The target is the minor tail protein.

Target sequence: MTEYAGLYTPVNFVDPPTPSGLPEDLTPVGYITHDERGFITGSMFCQPRCVESNAMGRLYLRHDNYSASKALWYVQGGALVARPMLPYTLRENVLVGVPQGATLRIEGVEYTADGTDIELSFSHSGTFIVEVDPFPYQAFEVEVEYEAPTQS

Starting minibinder sequence: RRVEIDPDGRTIRLTDADGNVVIFAEPAEDDPDADPQIVAYDPNGRVLSRQRVDEDIFEEKVALYLRLLQ

Structure prediction before any mutation:
Amino acid sequence: MTEYAGLYTPVNFVDPPTPSGLPEDLTPVGYITHDERGFITGSMFCQPRCVESNAMGRLYLRHDNYSASKALWYVQGGALVARPMLPYTLRENVLVGVPQGATLRIEGVEYTADGTDIELSFSHSGTFIVEVDPFPYQAFEVEVEYEAPTQS
Amino acid sequence: RRVEIDPDGRTIRLTDADGNVVIFAEPAEDDPDADPQIVAYDPNGRVLSRQRVDEDIFEEKVALYLRLLQ
Repeated sequence: MTEYAGLYTPVNFVDPPTPSGLPEDLTPVGYITHDERGFITGSMFCQPRCVESNAMGRLYLRHDNYSASKALWYVQGGALVARPMLPYTLRENVLVGVPQGATLRIEGVEYTADGTDIELSFSHSGTFIVEVDPFPYQAFEVEVEYEAPTQS
Repeated sequence: RRVEIDPDGRTIRLTDADGNVVIFAEPAEDDPDADPQIVAYDPNGRVLSRQRVDEDIFEEKVALYLRLLQ
């Protein structure tokens, strides 16, 4: 019981112990993990020799700002880039300027935008929160006040 | 060689035979946008590594490290 079953697997339980005093070439450094779109999926602060085992096949970028918020940043062209604000317009119950593929969430239900104007209709009058995630633009929320046509 | 789980089930602490510690921590429920994190320490408390990962990777690593302790 002194050996792990995965010892022939190159994934360490923890990073290897460092000799007394950490040499600079063994000093942990920061990495951003990301998907093929450049969406930030996490971060790693580890010795460079451990980065591949910790990444588990995911893409990564060495970066001093490895704690960069995935809400505000993404990876493009090997660099950390600010997520721009989407120039959308809300005209009453019509949301304009949402690109194809953006995720919308309304009352817990998810929808995918098709790139056209989005007319928001509800079964009853009220105030509704529409959450939009138009990666690589920043996610945002809009409040829609809706008056149902036949309320009585 | 030791597995400790906090009473709320959001933190798992693994200690190996050499005294290295790996802490797996889920974010608080009131901050669902925070990422789970994994921090490893040597026996002297020096940080060996620190990771923030999505939930899928977090669960994979928990399962992996638990198997390595057996």

All structures and binding outcomes here come from computation, and none has been measured.

## Mutant 1

What happens on changing the binder's arginine 50 to valine, arginine 52 to leucine and leucine 69 to tyrosine? The arginines lie in strand 5 and form backbone hydrogen bonds with the target's Phe45 and Ser43, respectively. Leu69, in the tail, rests against target Phe13.

Prediction: The mutant ranks far lower than the starting design, with no reliable binding arrangement. Valine and leucine can both form backbone bonds, so the old contacts do not explain the drop.

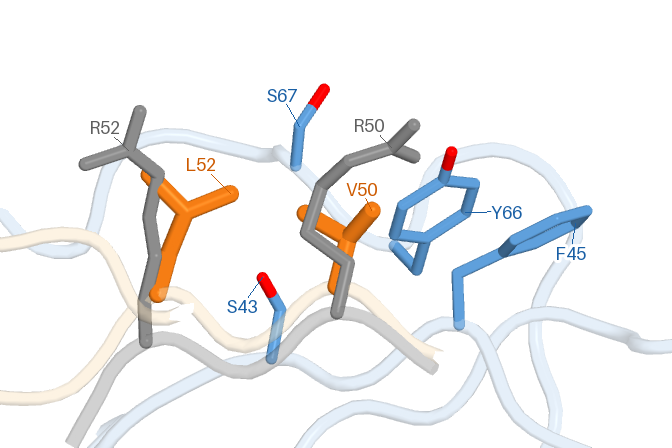
Arginine 50 to valine and arginine 52 to leucine near target Ser43 and Phe45, with old side chains gray, new ones orange and target residues blue. Only one of the repeated predictions is pictured each time, with dashes for its possible hydrogen bonds; the text counts only contacts that most of the models share.

## Mutant 2

How does the starting design take arginine 52 to histidine and aspartate 54 to isoleucine? Arg52 pairs with target Ser43, while Asp54, in the following loop, only grazes target Thr41.

Prediction: The ranking is about unchanged, so the starting design stays. His52 keeps the pairing. As the binder shifts, Ile54 bonds to the target's Thr41 backbone and packs against Thr41 and Lys70, without a net gain.

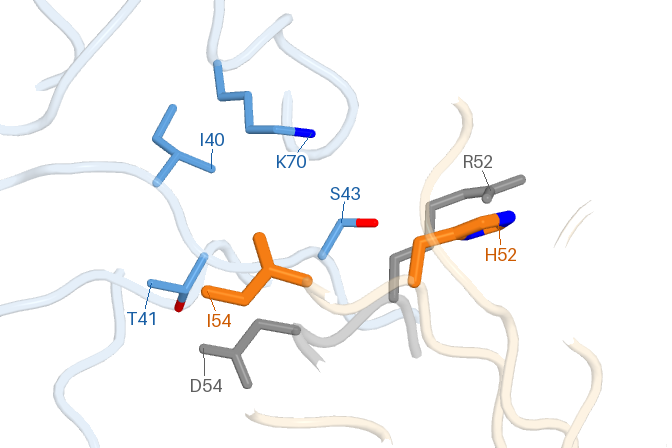
Arginine 52 to histidine and aspartate 54 to isoleucine, with target Thr41, Ser43 and Lys70.

## Mutant 3

What if aspartate 54 to isoleucine comes with arginine 50 to isoleucine and leucine 64 to tyrosine? Asp54 hardly meets the target, Arg50 pairs with its Phe45, and Leu64, on the binder's helix, touches its Val11.

Prediction: This mutant ranks higher and becomes the best design so far, carrying all three mutations forward. Ile50 keeps the pairing, Ile54 again engages target Thr41 and Lys70, and Tyr64 lies against target Met56. Branched side chains favor strands and may steady the pairing, though no mutation can be credited alone.

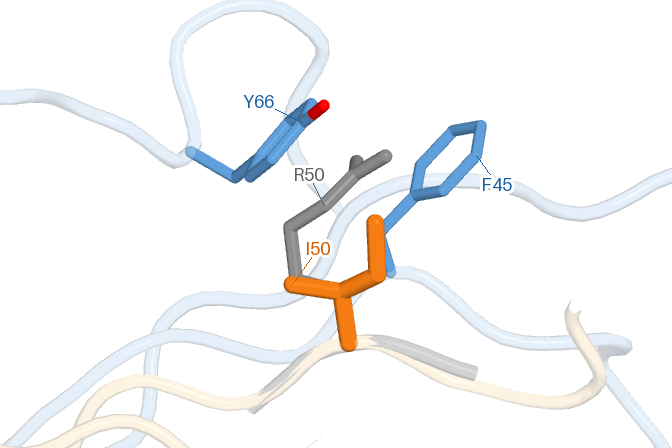
Arginine 50 to isoleucine, beside target Phe45 and Tyr66.

## Mutant 4

What comes of aspartate 35 to histidine, leucine 48 to isoleucine and arginine 52 to proline? Asp35, in a loop, forms a salt bridge with target Lys70. In strand 5, Leu48 touches target Val14 and Arg52 pairs with target Ser43.

Prediction: The mutations are predicted to destabilize the complex severely, leaving no dependable fit. Proline lacks a backbone amide hydrogen and probably disrupts the strand pairing. Removing the charge at 35 may add to the damage.

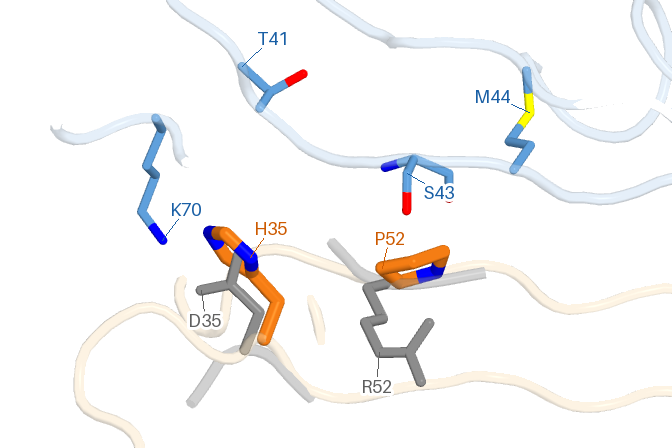
Arginine 52 to proline and aspartate 35 to histidine, laid onto the earlier pose near target Ser43 and Lys70.

## Mutant 5

Do serine 49 to isoleucine and leucine 69 to lysine make a difference? Ser49, in strand 5, contacts target Cys46, and Leu69 contacts target Phe13.

Prediction: Together they are predicted to be harmless but no help, and neither is kept. Ile49 reaches the target's Met44, Cys46 and Asn54, and Lys69 moves to its Tyr8. Binder Asp16 loses target Phe13, so gains and losses may cancel.

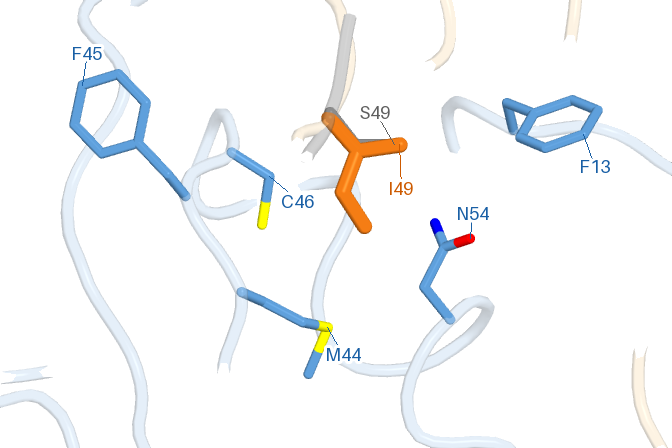
Serine 49 to isoleucine, among target Met44, Cys46 and Asn54.

## Mutant 6

What about serine 49 to aspartate and leucine 69 to phenylalanine? Again, the old residues touch target Cys46 and Phe13, respectively.

Prediction: The mutant ranks far lower, and no convincing complex emerges. A site that accepts serine or isoleucine may resist a partly buried charge, although the ring at 69 could also be responsible.

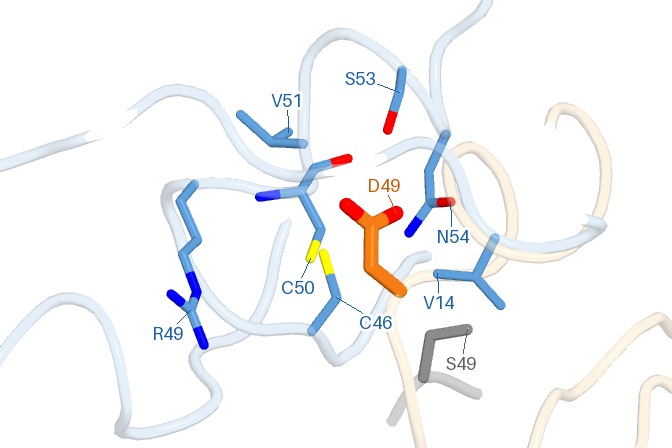
Serine 49 to aspartate, laid onto the earlier pose near target Cys46, Cys50 and Asn54.

## Mutant 7

Where do arginine 52 to threonine, isoleucine 54 to lysine and tyrosine 65 to methionine lead? Arg52 pairs with target Ser43, and Ile54 sits against target Thr41 and Lys70. Tyr65, on the helix, packs with target Phe13 and hydrogen bonds to its backbone.

Prediction: The set is predicted to be very harmful, and the binder's placement becomes uncertain. Lys54 may be repelled by target Lys70, and methionine cannot supply tyrosine's ring or hydroxyl.

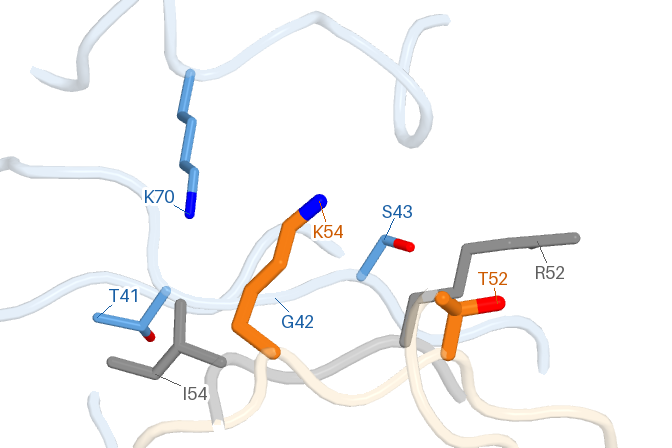
Isoleucine 54 to lysine and arginine 52 to threonine, with target Thr41, Ser43 and Lys70.

## Mutant 8

What follows from aspartate 16 to tryptophan, alanine 40 to isoleucine and arginine 52 to histidine? Asp16, in strand 2, touches target Phe13. Ala40, in strand 4, brushes target Val14, and Arg52 pairs with target Ser43.

Prediction: The trio is predicted to stabilize the complex, and this becomes the best design so far. Trp16 covers the target's Val11 and Phe13, Ile40 also meets Phe13, and His52 preserves the pairing. Larger nonpolar side chains probably shield this oily target loop better.

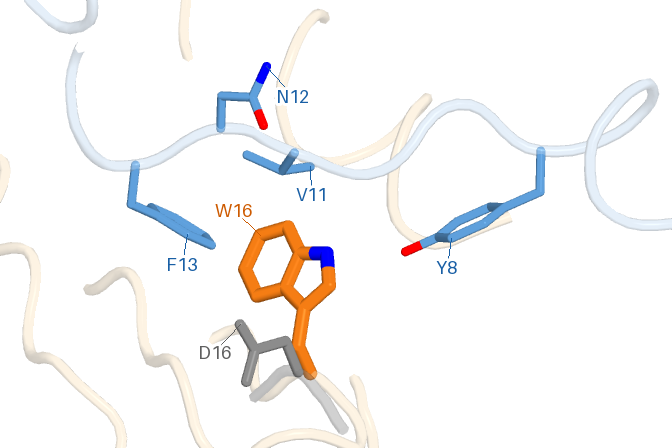
Aspartate 16 to tryptophan, beside target Val11 and Phe13.

## Mutant 9

How do asparagine 20 to aspartate and glutamine 51 to methionine fare? Asn20, in strand 3, touches target Phe13. Gln51, in strand 5, packs against target Met44 and Asn54 and hydrogen bonds to the latter.

Prediction: The pair ranks far lower. Met51 keeps the packing but cannot make that bond, and Asp20 has no lasting contact. The binder shifts, and its Trp16 and Val22 leave target Phe13. A charge beside that ring, the missing bond, or both may be the cause.

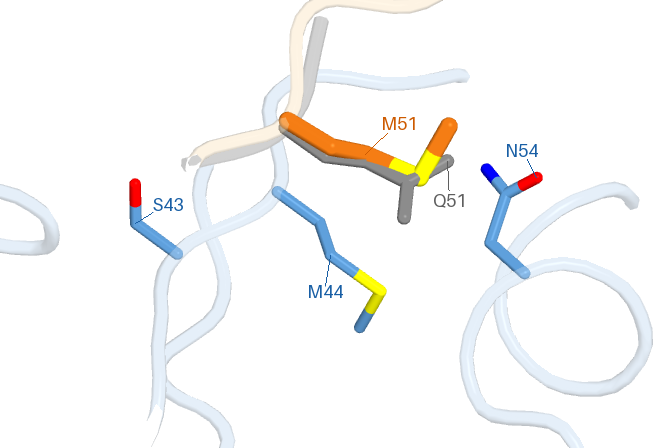
Glutamine 51 to methionine, with target Met44 and Asn54.

## Mutant 10

What is the effect of isoleucine 40 to leucine and histidine 52 to serine? Ile40 contacts target Phe13, and His52 pairs with target Ser43.

Prediction: The ranking holds about level, and neither mutation is adopted. Both contacts survive. Position 52 binds through its backbone, which may explain why side chains as different as arginine, histidine and serine are accepted.

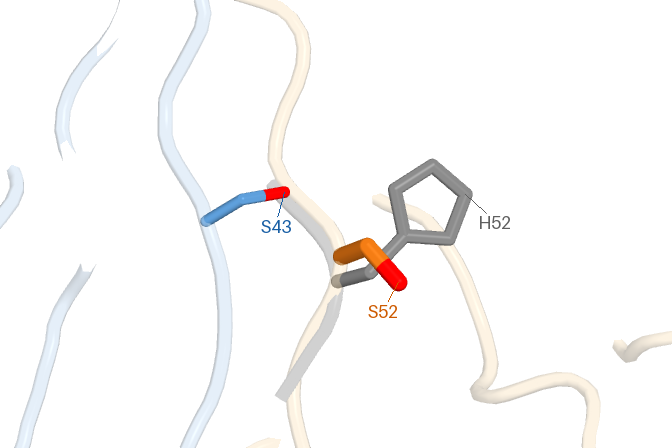
Histidine 52 to serine, next to target Ser43.

## Mutant 11

What if the changes are isoleucine 40 to valine and leucine 48 to valine? Ile40 touches target Phe13, while Leu48 now pairs with the target's Gln47 backbone and rests on its Cys50.

Prediction: This mutant ranks lower. The valines retain those contacts, but the binder moves, parting its Gln51 from target Met44, Tyr65 from Met56 and Leu68 from Val11. Shorter side chains may fill the interface less well.

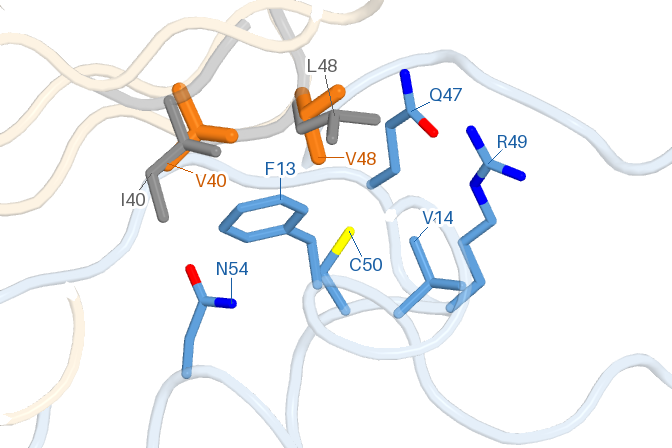
Leucine 48 to valine and isoleucine 40 to valine, with target Phe13, Gln47 and Cys50.

## Mutant 12

How does the complex respond to isoleucine 54 to serine and isoleucine 57 to glutamate? Ile54 pairs with target Thr41 and packs against it and Lys70. Ile57, on the helix, touches target Thr41 and Arg58.

Prediction: A large destabilization is predicted. Glu57 forms a salt bridge with target Arg58, but Ser54 scarcely reaches Thr41, and the binder's bonds to target Gln47 disappear. Losing nonpolar cover over Thr41 may loosen the whole strand.

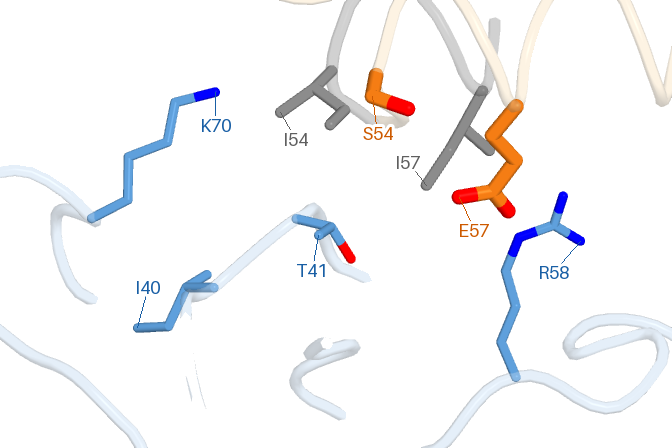
Isoleucine 54 to serine and isoleucine 57 to glutamate, near target Thr41, Arg58 and Lys70.

## Mutant 13

What do isoleucine 54 to valine, lysine 61 to glutamine and leucine 68 to tyrosine do? Ile54 contacts target Thr41 and Lys70. On the helix, Leu68 touches target Val11, and Lys61 bonds to the target's Asn54 backbone and lies on its Met56, near the like-charged Arg58.

Prediction: The result ranks much lower. Val54 keeps its contacts, but Gln61 loses the Asn54 bond and Tyr68 turns to target Tyr4. Binder Trp16, Asn20 and Val22 all lose target Phe13, which probably outweighs any relief of repulsion.

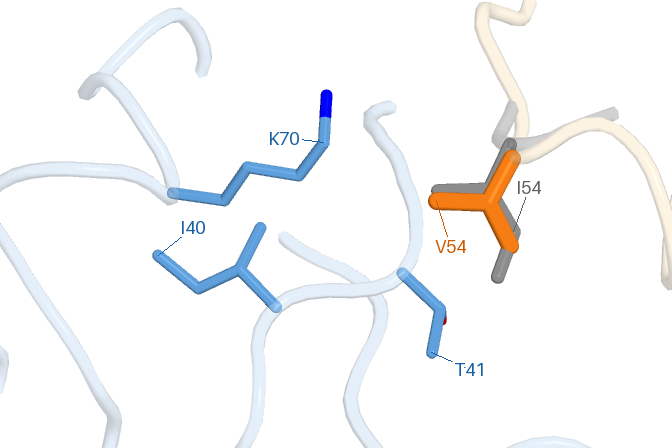
Isoleucine 54 to valine, between target Thr41 and Lys70.

## Mutant 14

What results from glutamine 51 to glutamate, histidine 52 to leucine and isoleucine 54 to leucine? Gln51 contacts the target's Met44 and Asn54, His52 its Ser43, and Ile54 its Thr41 and Lys70.

Prediction: These mutations are predicted to be strongly harmful. The leucines keep the old contacts, while Glu51 trades target Asn54 for a salt bridge with Arg58. That attraction may pull the binder askew, since its Trp16 and Asn20 leave target Phe13.

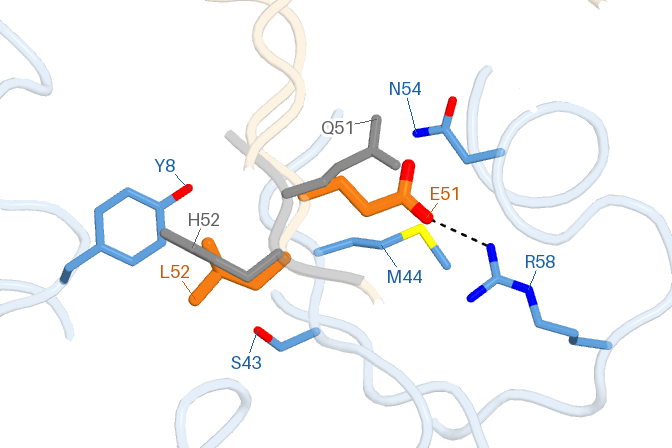
Glutamine 51 to glutamate and histidine 52 to leucine near target Ser43, Asn54 and Arg58, with the old binder laid onto the new pose.

## Mutant 15

What happens with glutamate 55 to arginine and leucine 68 to asparagine? Both are in the helix, where Glu55 has no consistent target contact and Leu68 touches target Val11.

Prediction: The mutant ranks higher and takes over as the best design so far. Asn68 hydrogen bonds to the target's Thr9 backbone, and binder Tyr64 picks up target Val11. The new bond may anchor the helix end. Arg55 makes no steady contact, though it could contribute indirectly.

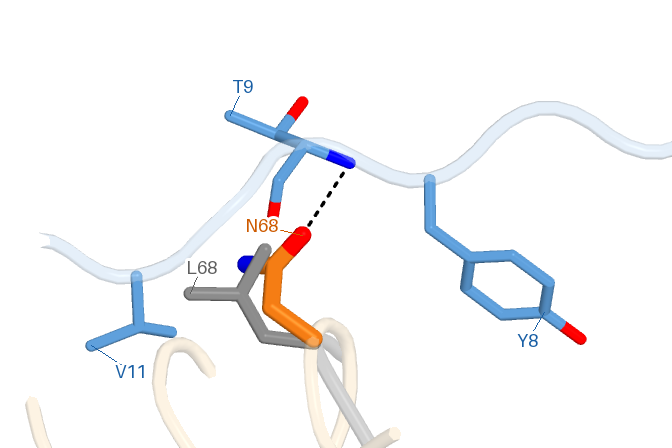
Leucine 68 to asparagine, with target Thr9 and Val11.

## Mutant 16

How do aspartate 35 to glutamine, glutamine 51 to histidine and lysine 61 to threonine affect the complex? Asp35 forms a salt bridge with target Lys70, while Gln51 and Lys61 hydrogen bond to target Asn54.

Prediction: The ranking falls sharply, with no trustworthy arrangement found. Glutamine lacks the charge for a salt bridge, and histidine and threonine may not reach Asn54 in the same way. Their separate effects are unknown.

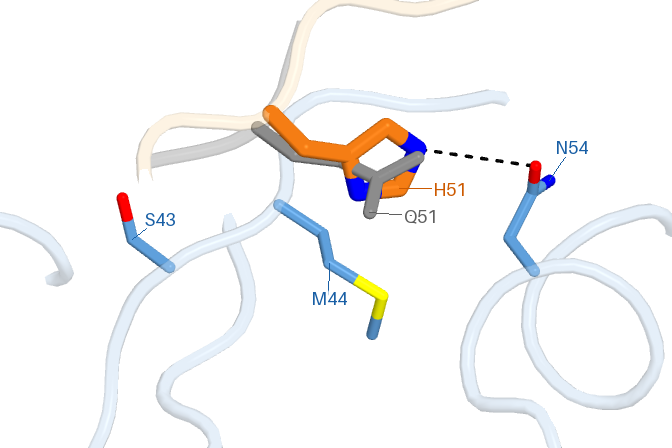
Glutamine 51 to histidine, near target Met44 and Asn54.

## Mutant 17

What about glutamate 60 to aspartate and lysine 61 to glutamate? Glu60, on the helix, forms a salt bridge with target Arg58. Lys61 sits near that arginine, touching target Met56 and bonding to the Asn54 backbone.

Prediction: This pair is predicted to destabilize the complex greatly. Glu61 takes over the salt bridge but cannot donate the Asn54 bond, and the shorter Asp60 loses contact. Binder Trp16 and Asn20 slip off target Phe13, suggesting that Lys61 helps position the binder despite its charge.

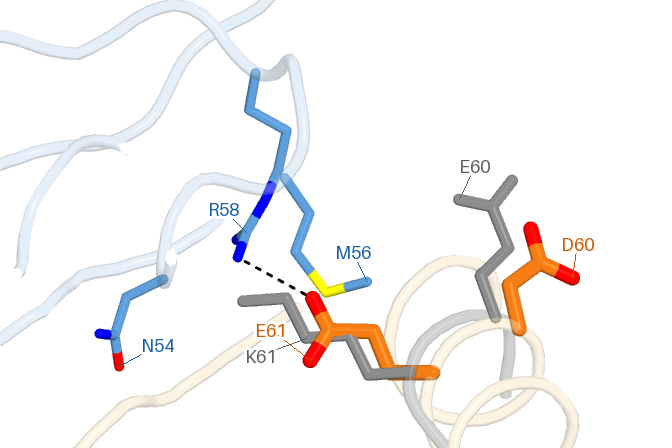
Lysine 61 to glutamate and glutamate 60 to aspartate near target Asn54, Met56 and Arg58, with the old binder laid onto the new pose.

## The best design and what the target wants

Mutant 15 is the best overall, ranking far higher than the start with a confidently predicted interface. It carries Trp16, Ile40, Ile50, His52, Ile54, Arg55, Tyr64 and Asn68.

Final sequence: RRVEIDPDGRTIRLTWADGNVVIFAEPAEDDPDADPQIVIYDPNGRVLSIQHVIRDIFEEKVAYYLRNLQ

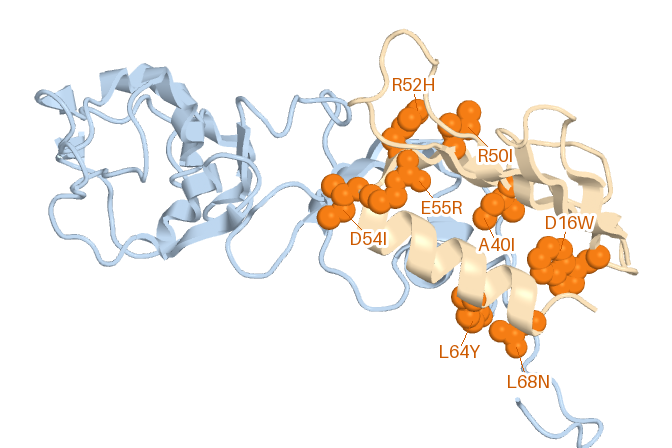
The final complex, with the target pale blue, the binder pale orange and side chains that differ from the start as orange spheres.

The predictions favor backbone pairing from binder positions 48, 50, 52 and 54 to the target's Gln47, Phe45, Ser43 and Thr41. Position 52 accepts several side chains, while isoleucines at 54 and 57 suit the surface around Thr41.

They also favor generous nonpolar cover for target Val11, Phe13 and Met56, supplied by Trp16, Val22, isoleucine or leucine at 40, and tyrosines at 64 and 65. The preferred polar contacts join binder Gln51 and Lys61 to target Asn54, Asp35 to Lys70, Glu60 to Arg58, and Asn68 to the Thr9 backbone.

Since the mutations come in groups, the warnings are inferences. The predictions argue against proline in the pairing strand, aspartate at 20 or 49, lysine or serine at 54, and shrinking both 40 and 48. They also disfavor new salt bridges to target Arg58 that come at the cost of packing on its Thr41 or hydrogen bonds to its Asn54.